Client: The target is a barstar (barnase inhibitor) domain-containing protein from Chitinophaga.

Target sequence: MRIIIATDTKDDIRKYSNNINHTLTGKQLDLDEEKFKHFWNSDIVERFYKITGKLIDDFETTIIDDDNDIFNLQKVIEKSTFSLLGSNLKNDLLLLISYARDRKSGIVFFF

Starting binder: MDLPFGLRLEERDGRLYVSKDGEPKLVIDPEGRLYYIDDPEPPPNLQALIEVFGLSEDEAVEVLIKIRKYQYQ

Co-folded model of the target and the binder:
Amino acid sequence: MRIIIATDTKDDIRKYSNNINHTLTGKQLDLDEEKFKHFWNSDIVERFYKITGKLIDDFETTIIDDDNDIFNLQKVIEKSTFSLLGSNLKNDLLLLISYARDRKSGIVFFF
Amino acid sequence: MDLPFGLRLEERDGRLYVSKDGEPKLVIDPEGRLYYIDDPEPPPNLQALIEVFGLSEDEAVEVLIKIRKYQYQ
């Protein structure tokens, strides 16, 4: 249902932006309902918006392809407090962000 | 529930409404999307808060985040 993709390349993001039928390739993280609730209760969305002006919302596809925004997302997640059940999610998110940063690519939230 | 900027989240007959001064202005569908109370077309969630209540983007985001936290508690 809800997925997050760190793409293999930044050009992949550009192609998707020009054609929503373009298939993104990269590292994928799937969020079930429980993980999605933990994501929202972690304050990531609010803090990321305050730093970058970009809103990651439900029912939207959100593209984060600016290297500074990806860096700030990483920092927001690193500083976030997750419940005991959400600690694996935090690590999974950080691995996903690292994947994109290593490649200077982008992250797409399909919520 | 009280929301910032004089808004309220109210439940009536299984539907959630965003109201001001006791008057419902937006409705939230069962999936969580915000739309105009008299318009059956799906609205832009954040944009509806801005347009209907005259909020700045920052104010509308604050309201939207609180609505989402209520929905996902």
């Amino acid at each position: 249902m809800r997925i997050i993709i760190a793409t293999d390349t930044k050009d992949d993001i550009r192609k998707y932006s020009n054609n929503i039928n373009h298939t993104l390739t990269g590292k994928q993280l799937d969020l079930d309902e429980e993980k999605f609730k933990h994501f929202w209760n972690s304050d990531i969305v609010e803090r990321f918006y305050k730093i970058t002006g970009k809103l990651i919302d439900d029912f939207e596809t959100t593209i984060i392809d600016d290297d500074n925004d990806i860096f700030n997302l990483q920092k927001v997640i690193e500083k976030s407090t997750f419940s005991l059940l959400g600690s694996n999610l935090k690590n999974d998110l950080l691995l996903l962000i690292s994947y994109a940063r290593d490649r200077k690519s982008g992250i797409v939230f399909f919520f | 529930m009280d929301l910032p900027f004089g808004l309220r989240l109210e439940e009536r007959d299984g539907r959630l409404y965003v109201s001001k001064d006791g008057e419902p202005k937006l409705v939230i569908d069962p999936e969580g999307r915000l739309y105009y109370i008299d318009d059956p077309e799906p609205p832009p969630n954040l944009q509806a808060l801005i347009e209907v209540f005259g909020l700045s983007e920052d104010e509308a985001v604050e309201v939207l985040i609180k609505i989402r936290k209520y929905q996902y508690q």

Consultant: All structures and binding effects here are computer predictions, not measurements.

Client: What does L46->Y/D58->I do to the binder?

Consultant: It is predicted to be neutral, so the start remains the running best. In helix 1, tyrosine rests against target L55 as leucine does. In helix 2, isoleucine gives up the hydrogen bond to target Y49, while binder N45 gains one to target E60.

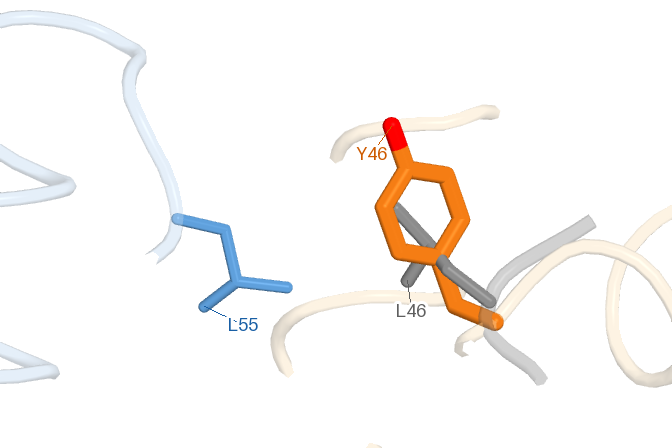
L46->Y beside target L55, with the old side chain gray, the new one orange and target residues blue. Dashes in these pictures mark polar contacts in a single prediction; some don't hold up in repeat predictions, and the text doesn't count them.

Client: And I65->L/Y72->L, both in helix 2?

Consultant: The predicted effect is negative. L65 adds target W40 and V45 to its contact with E46, but L72 loses both packing and a hydrogen bond with target D58. The missing ring may matter, though this design cannot separate the edits.

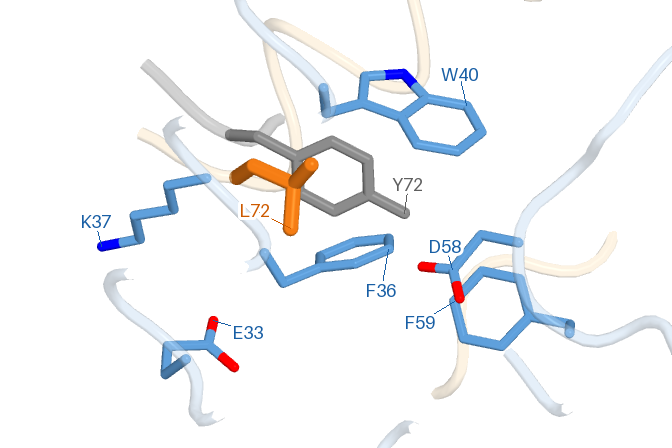
Y72->L with target F36, W40 and D58.

Client: What about V61->R?

Consultant: It is predicted to be deleterious. This helix 2 valine sits against target Y49 and L55, and the arginine cannot be placed reliably. A long, charged side chain probably suits that hydrophobic patch poorly.

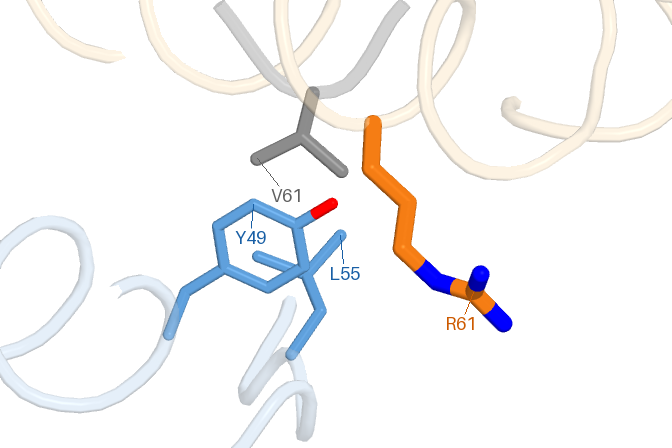
V61->R with target Y49 and L55.

Client: How does R33->K/Y72->F fare?

Consultant: The prediction is neutral. In strand 5, lysine keeps arginine's contact with target F59. F72 loses target D58 but holds F36 and W40, adds K37, and hydrogen-bonds through its backbone to target N41. The tyrosine hydroxyl thus seems dispensable.

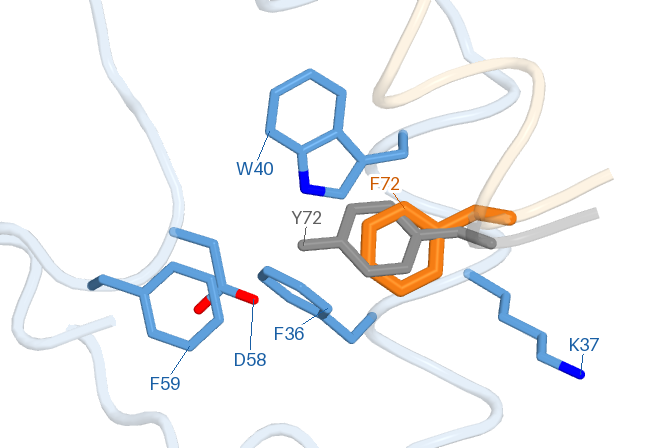
Y72->F with target F36, K37, W40 and D58.

Client: And K69->R?

Consultant: No real change is predicted. Either residue forms salt bridges from helix 2 to target D43 and E46, so their shared positive charge appears to be enough.

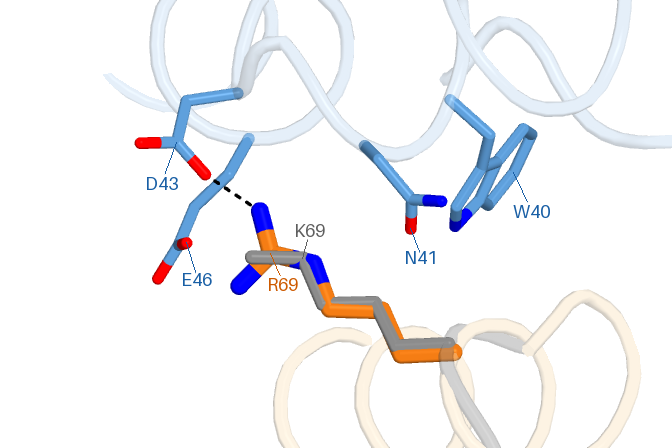
K69->R with target D43 and E46.

Client: What happens with L64->A?

Consultant: Its predicted effect is negative. This helix 2 leucine only grazes target L55 and D57, and alanine makes no lasting contact. Target D58 loses packing with binder Y72 but gains a salt bridge with binder R68. These mixed shifts offer no clear explanation.

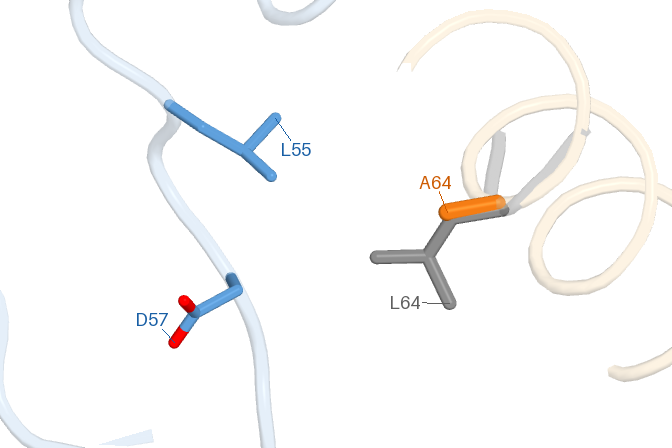
L64->A with target L55 and D57.

Client: What about Y72->I?

Consultant: That edit is predicted to be deleterious. Isoleucine touches target K37 and W40 but loses F36 and D58. Although binder E31 picks up target F59, a short, branched side chain seems a poor substitute for a broad ring beside the target's aromatics.

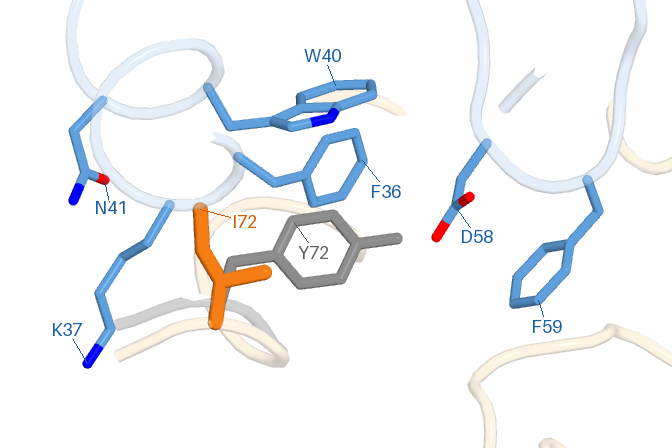
Y72->I with target F36, K37, W40 and D58.

Client: And G32->N/I65->M?

Consultant: Together they are predicted to be neutral. N32, in strand 5, settles against target F59, and methionine reaches target W40 and V45 as well as E46. Binder R68 loses target F59, perhaps offsetting those gains.

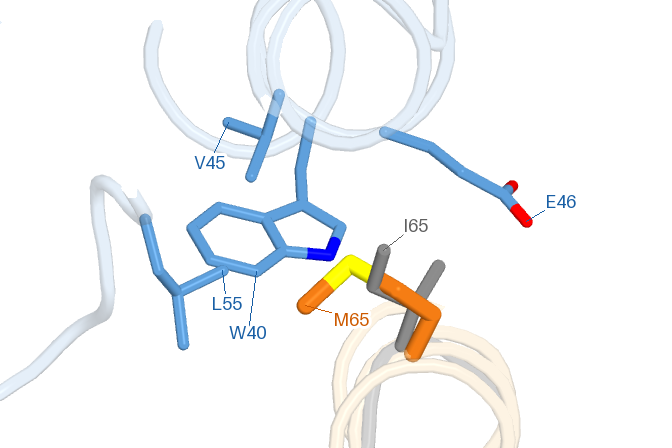
I65->M with target W40, V45 and E46.

Client: What does V61->L do?

Consultant: The predicted effect is strongly negative. Valine's fit against target Y49 and L55 gives way to an uncertain placement. Leucine is also hydrophobic and only one carbon larger, which suggests that size and branching matter here.

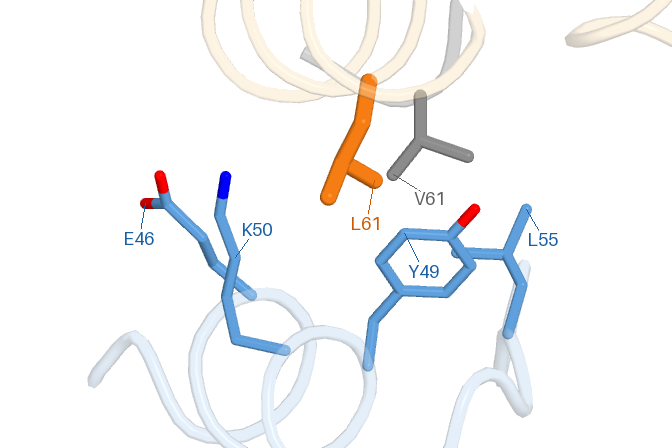
V61->L with target E46, Y49, K50 and L55.

Client: How about I65->L/Y72->W?

Consultant: This pair is predicted to be beneficial and becomes the running best. L65 touches target V45 as well as E46. W72 loses target D58 but lies against F36, K37 and W40, with a backbone hydrogen bond to target N41. Binder E31 also gains target F59. Since the same L65 accompanies L72 in a deleterious design, the large ring likely makes the difference, though leucine's own share is unknown.

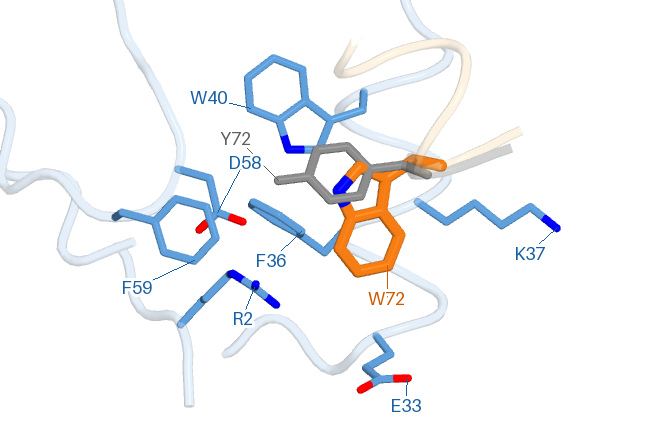
Y72->W with target F36, K37, W40 and D58.

Client: From that design, what does E31->R/D58->N do?

Consultant: It is predicted to be deleterious. Loop residue 31 still touches target F59, and N58 retains the hydrogen bond to target Y49, so the contacts leave this unexplained.

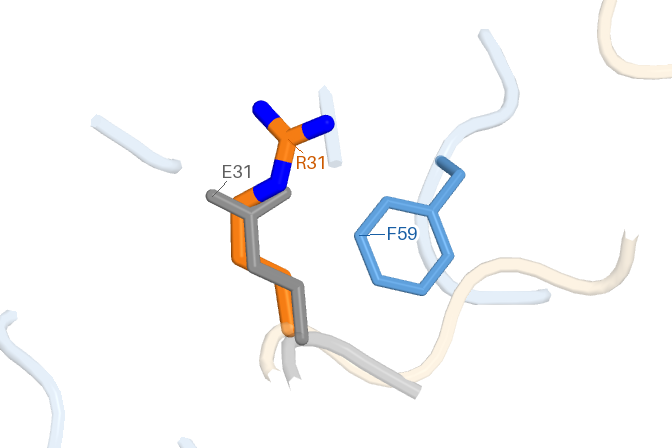
E31->R with target F59.

Client: And N45->K?

Consultant: The predicted effect is positive, and the edit joins the running best. From helix 1, asparagine only brushes the target loop spanning D57 to E60. Lysine forms a salt bridge with target E60, and its reach and charge plausibly suit this acidic stretch, even though binder R68 loses target F59.

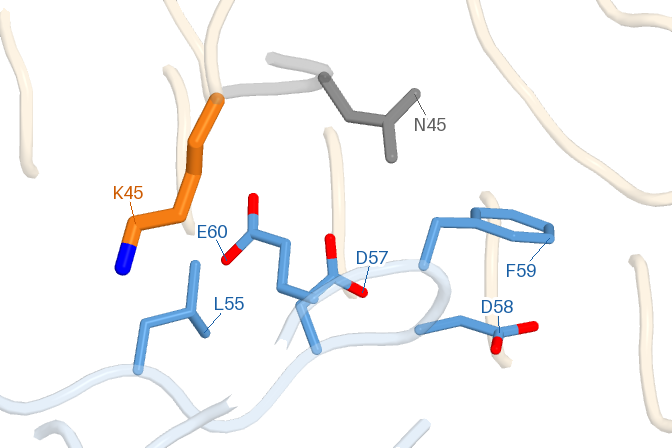
N45->K with target D57, D58, F59 and E60.

Client: What about K45->Y/W72->E?

Consultant: That design is predicted to be strongly deleterious. Neither new residue has a dependable position. Tyrosine removes the charge that pairs with target E60, and glutamate replaces the ring against target F36 and W40 with an acid. Either or both could be responsible.

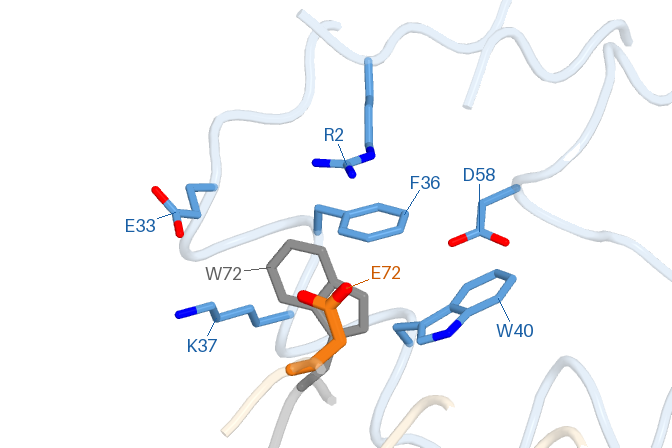
W72->E with target F36, K37 and W40.

Client: How does V18->I fare?

Consultant: It is predicted to be strongly beneficial and is carried forward. Neither residue at this strand 3 position makes lasting contact with the target. Elsewhere, binder L65 gains target W40 and L55, while binder E31 loses target F59. The extra carbon may adjust the binder's internal packing and hence how helix 2 sits, but that is an inference.

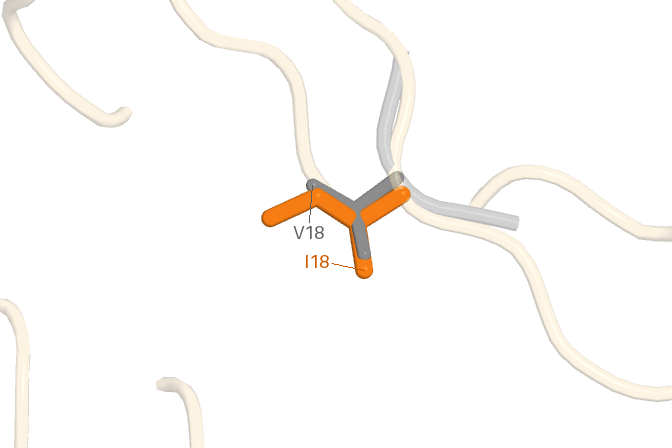
V18->I, with no target residue near enough to draw.

Client: And E57->I/V61->W?

Consultant: A large negative effect is predicted. Binder E57, in helix 2, only skims target Y49, whereas V61 nestles against target Y49 and L55. Neither replacement can be placed with confidence. Crowding by tryptophan would fit the other edits at 61, although I57 may contribute.

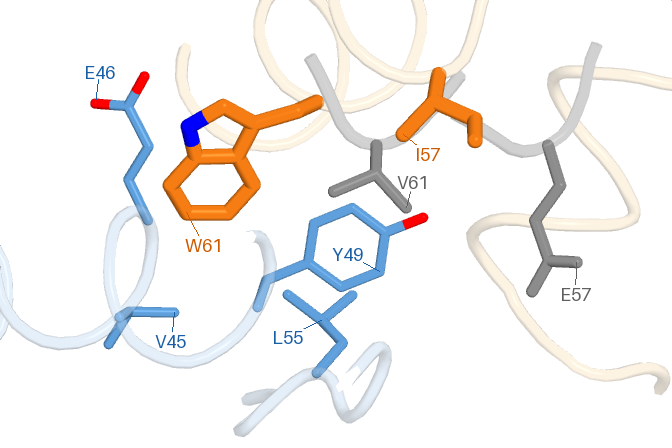
E57->I/V61->W with target V45, E46, Y49 and L55.

Client: What does R68->Y do?

Consultant: It is predicted to be strongly deleterious. At this helix 2 position, tyrosine keeps target W40 and adds target D58, but the salt bridge to target D57 becomes a hydrogen bond. Binder K45 also loses target E60, and binder L65 loses target W40. Arginine's charge probably helps seat the surrounding interface.

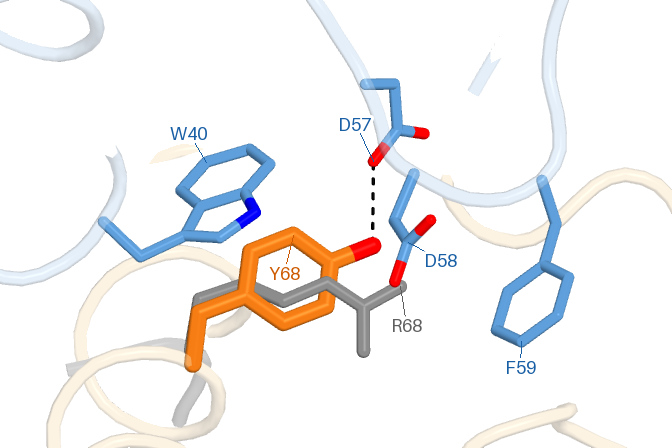
R68->Y with target W40, D57, D58 and F59.

Client: And R68->L/K69->R?

Consultant: The predicted effect is strongly negative. Leucine touches target W40 and D58 but cannot bridge to target D57. R69 shifts its salt bridge from target D43 to E46, and binder K45 trades its bridge to target D57 for one to D58. With K69->R neutral on the starting binder, losing R68 is the likelier cause.

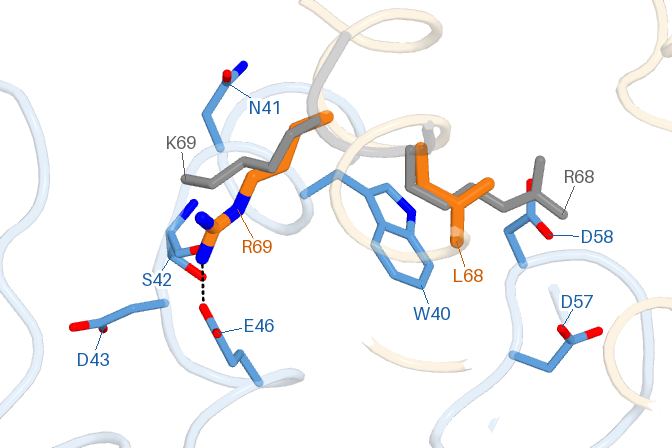
R68->L/K69->R with target W40, D43, E46 and D57.

Client: What about K45->R?

Consultant: It is predicted to be deleterious. In the running best, lysine bridges to target D57 and E60 and hydrogen-bonds to the backbone of target D58. Arginine keeps these bonds but no longer packs against E60, hinting that shape counts alongside charge.

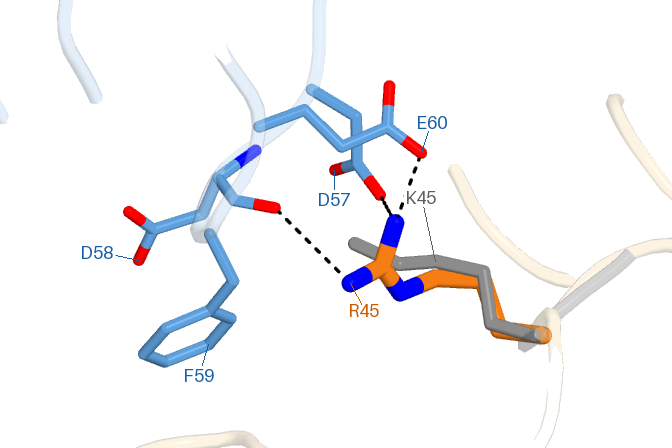
K45->R with target D57, D58, F59 and E60.

Client: And W72->Y?

Consultant: The predicted effect is negative. Tyrosine keeps target F36, K37, W40 and N41 and regains the hydrogen bond to target D58, but loses the contact tryptophan now makes with target R2. The larger ring surface appears to be worth more than that bond.

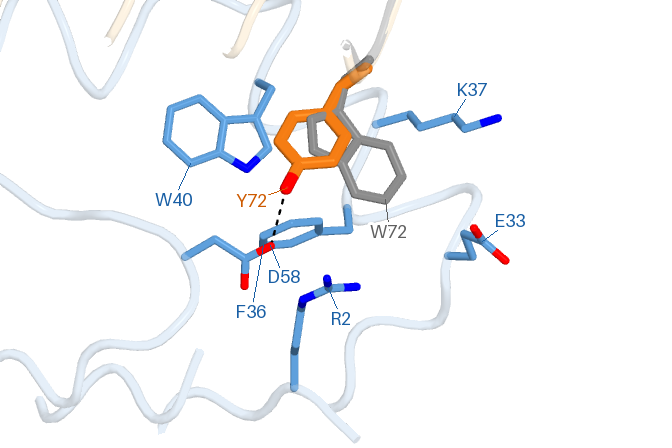
W72->Y with target R2, F36, K37, W40 and D58.

Client: Which design is best overall?

Consultant: The one carrying V18->I/N45->K/I65->L/Y72->W. Its predicted effect relative to the start is strongly positive, and its interface is modelled with confidence.

Final binder: MDLPFGLRLEERDGRLYISKDGEPKLVIDPEGRLYYIDDPEPPPKLQALIEVFGLSEDEAVEVLLKIRKYQWQ

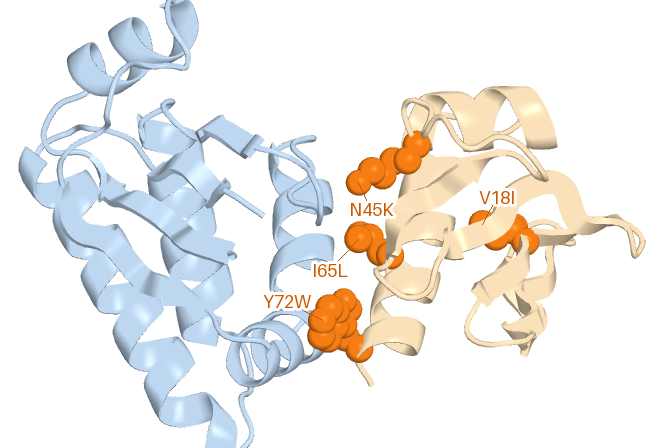
The final complex, with the target pale blue, the binder pale orange and side chains that differ from the start as orange spheres.

Client: So what does this target want from a binder?

Consultant: The predictions favor a helix with closely fitted hydrophobic residues, supported by positive charges. On the binder, that means tryptophan at 72 against target F36, K37 and W40, and a compact valine at 61 against target Y49 and L55. Position 65, over target V45 and E46, takes leucine but seems more tolerant.

For the target's acids, they favor binder R68 facing target D57, binder K45 facing target D57 and E60, and lysine or arginine at 69 near target D43 and E46. Behind and beside the interface, they favor isoleucine at 18 and keeping leucine at 64.

They argue against larger residues at 61, nonaromatic ones at 72, uncharged ones at 68, and arginine in place of lysine at 45.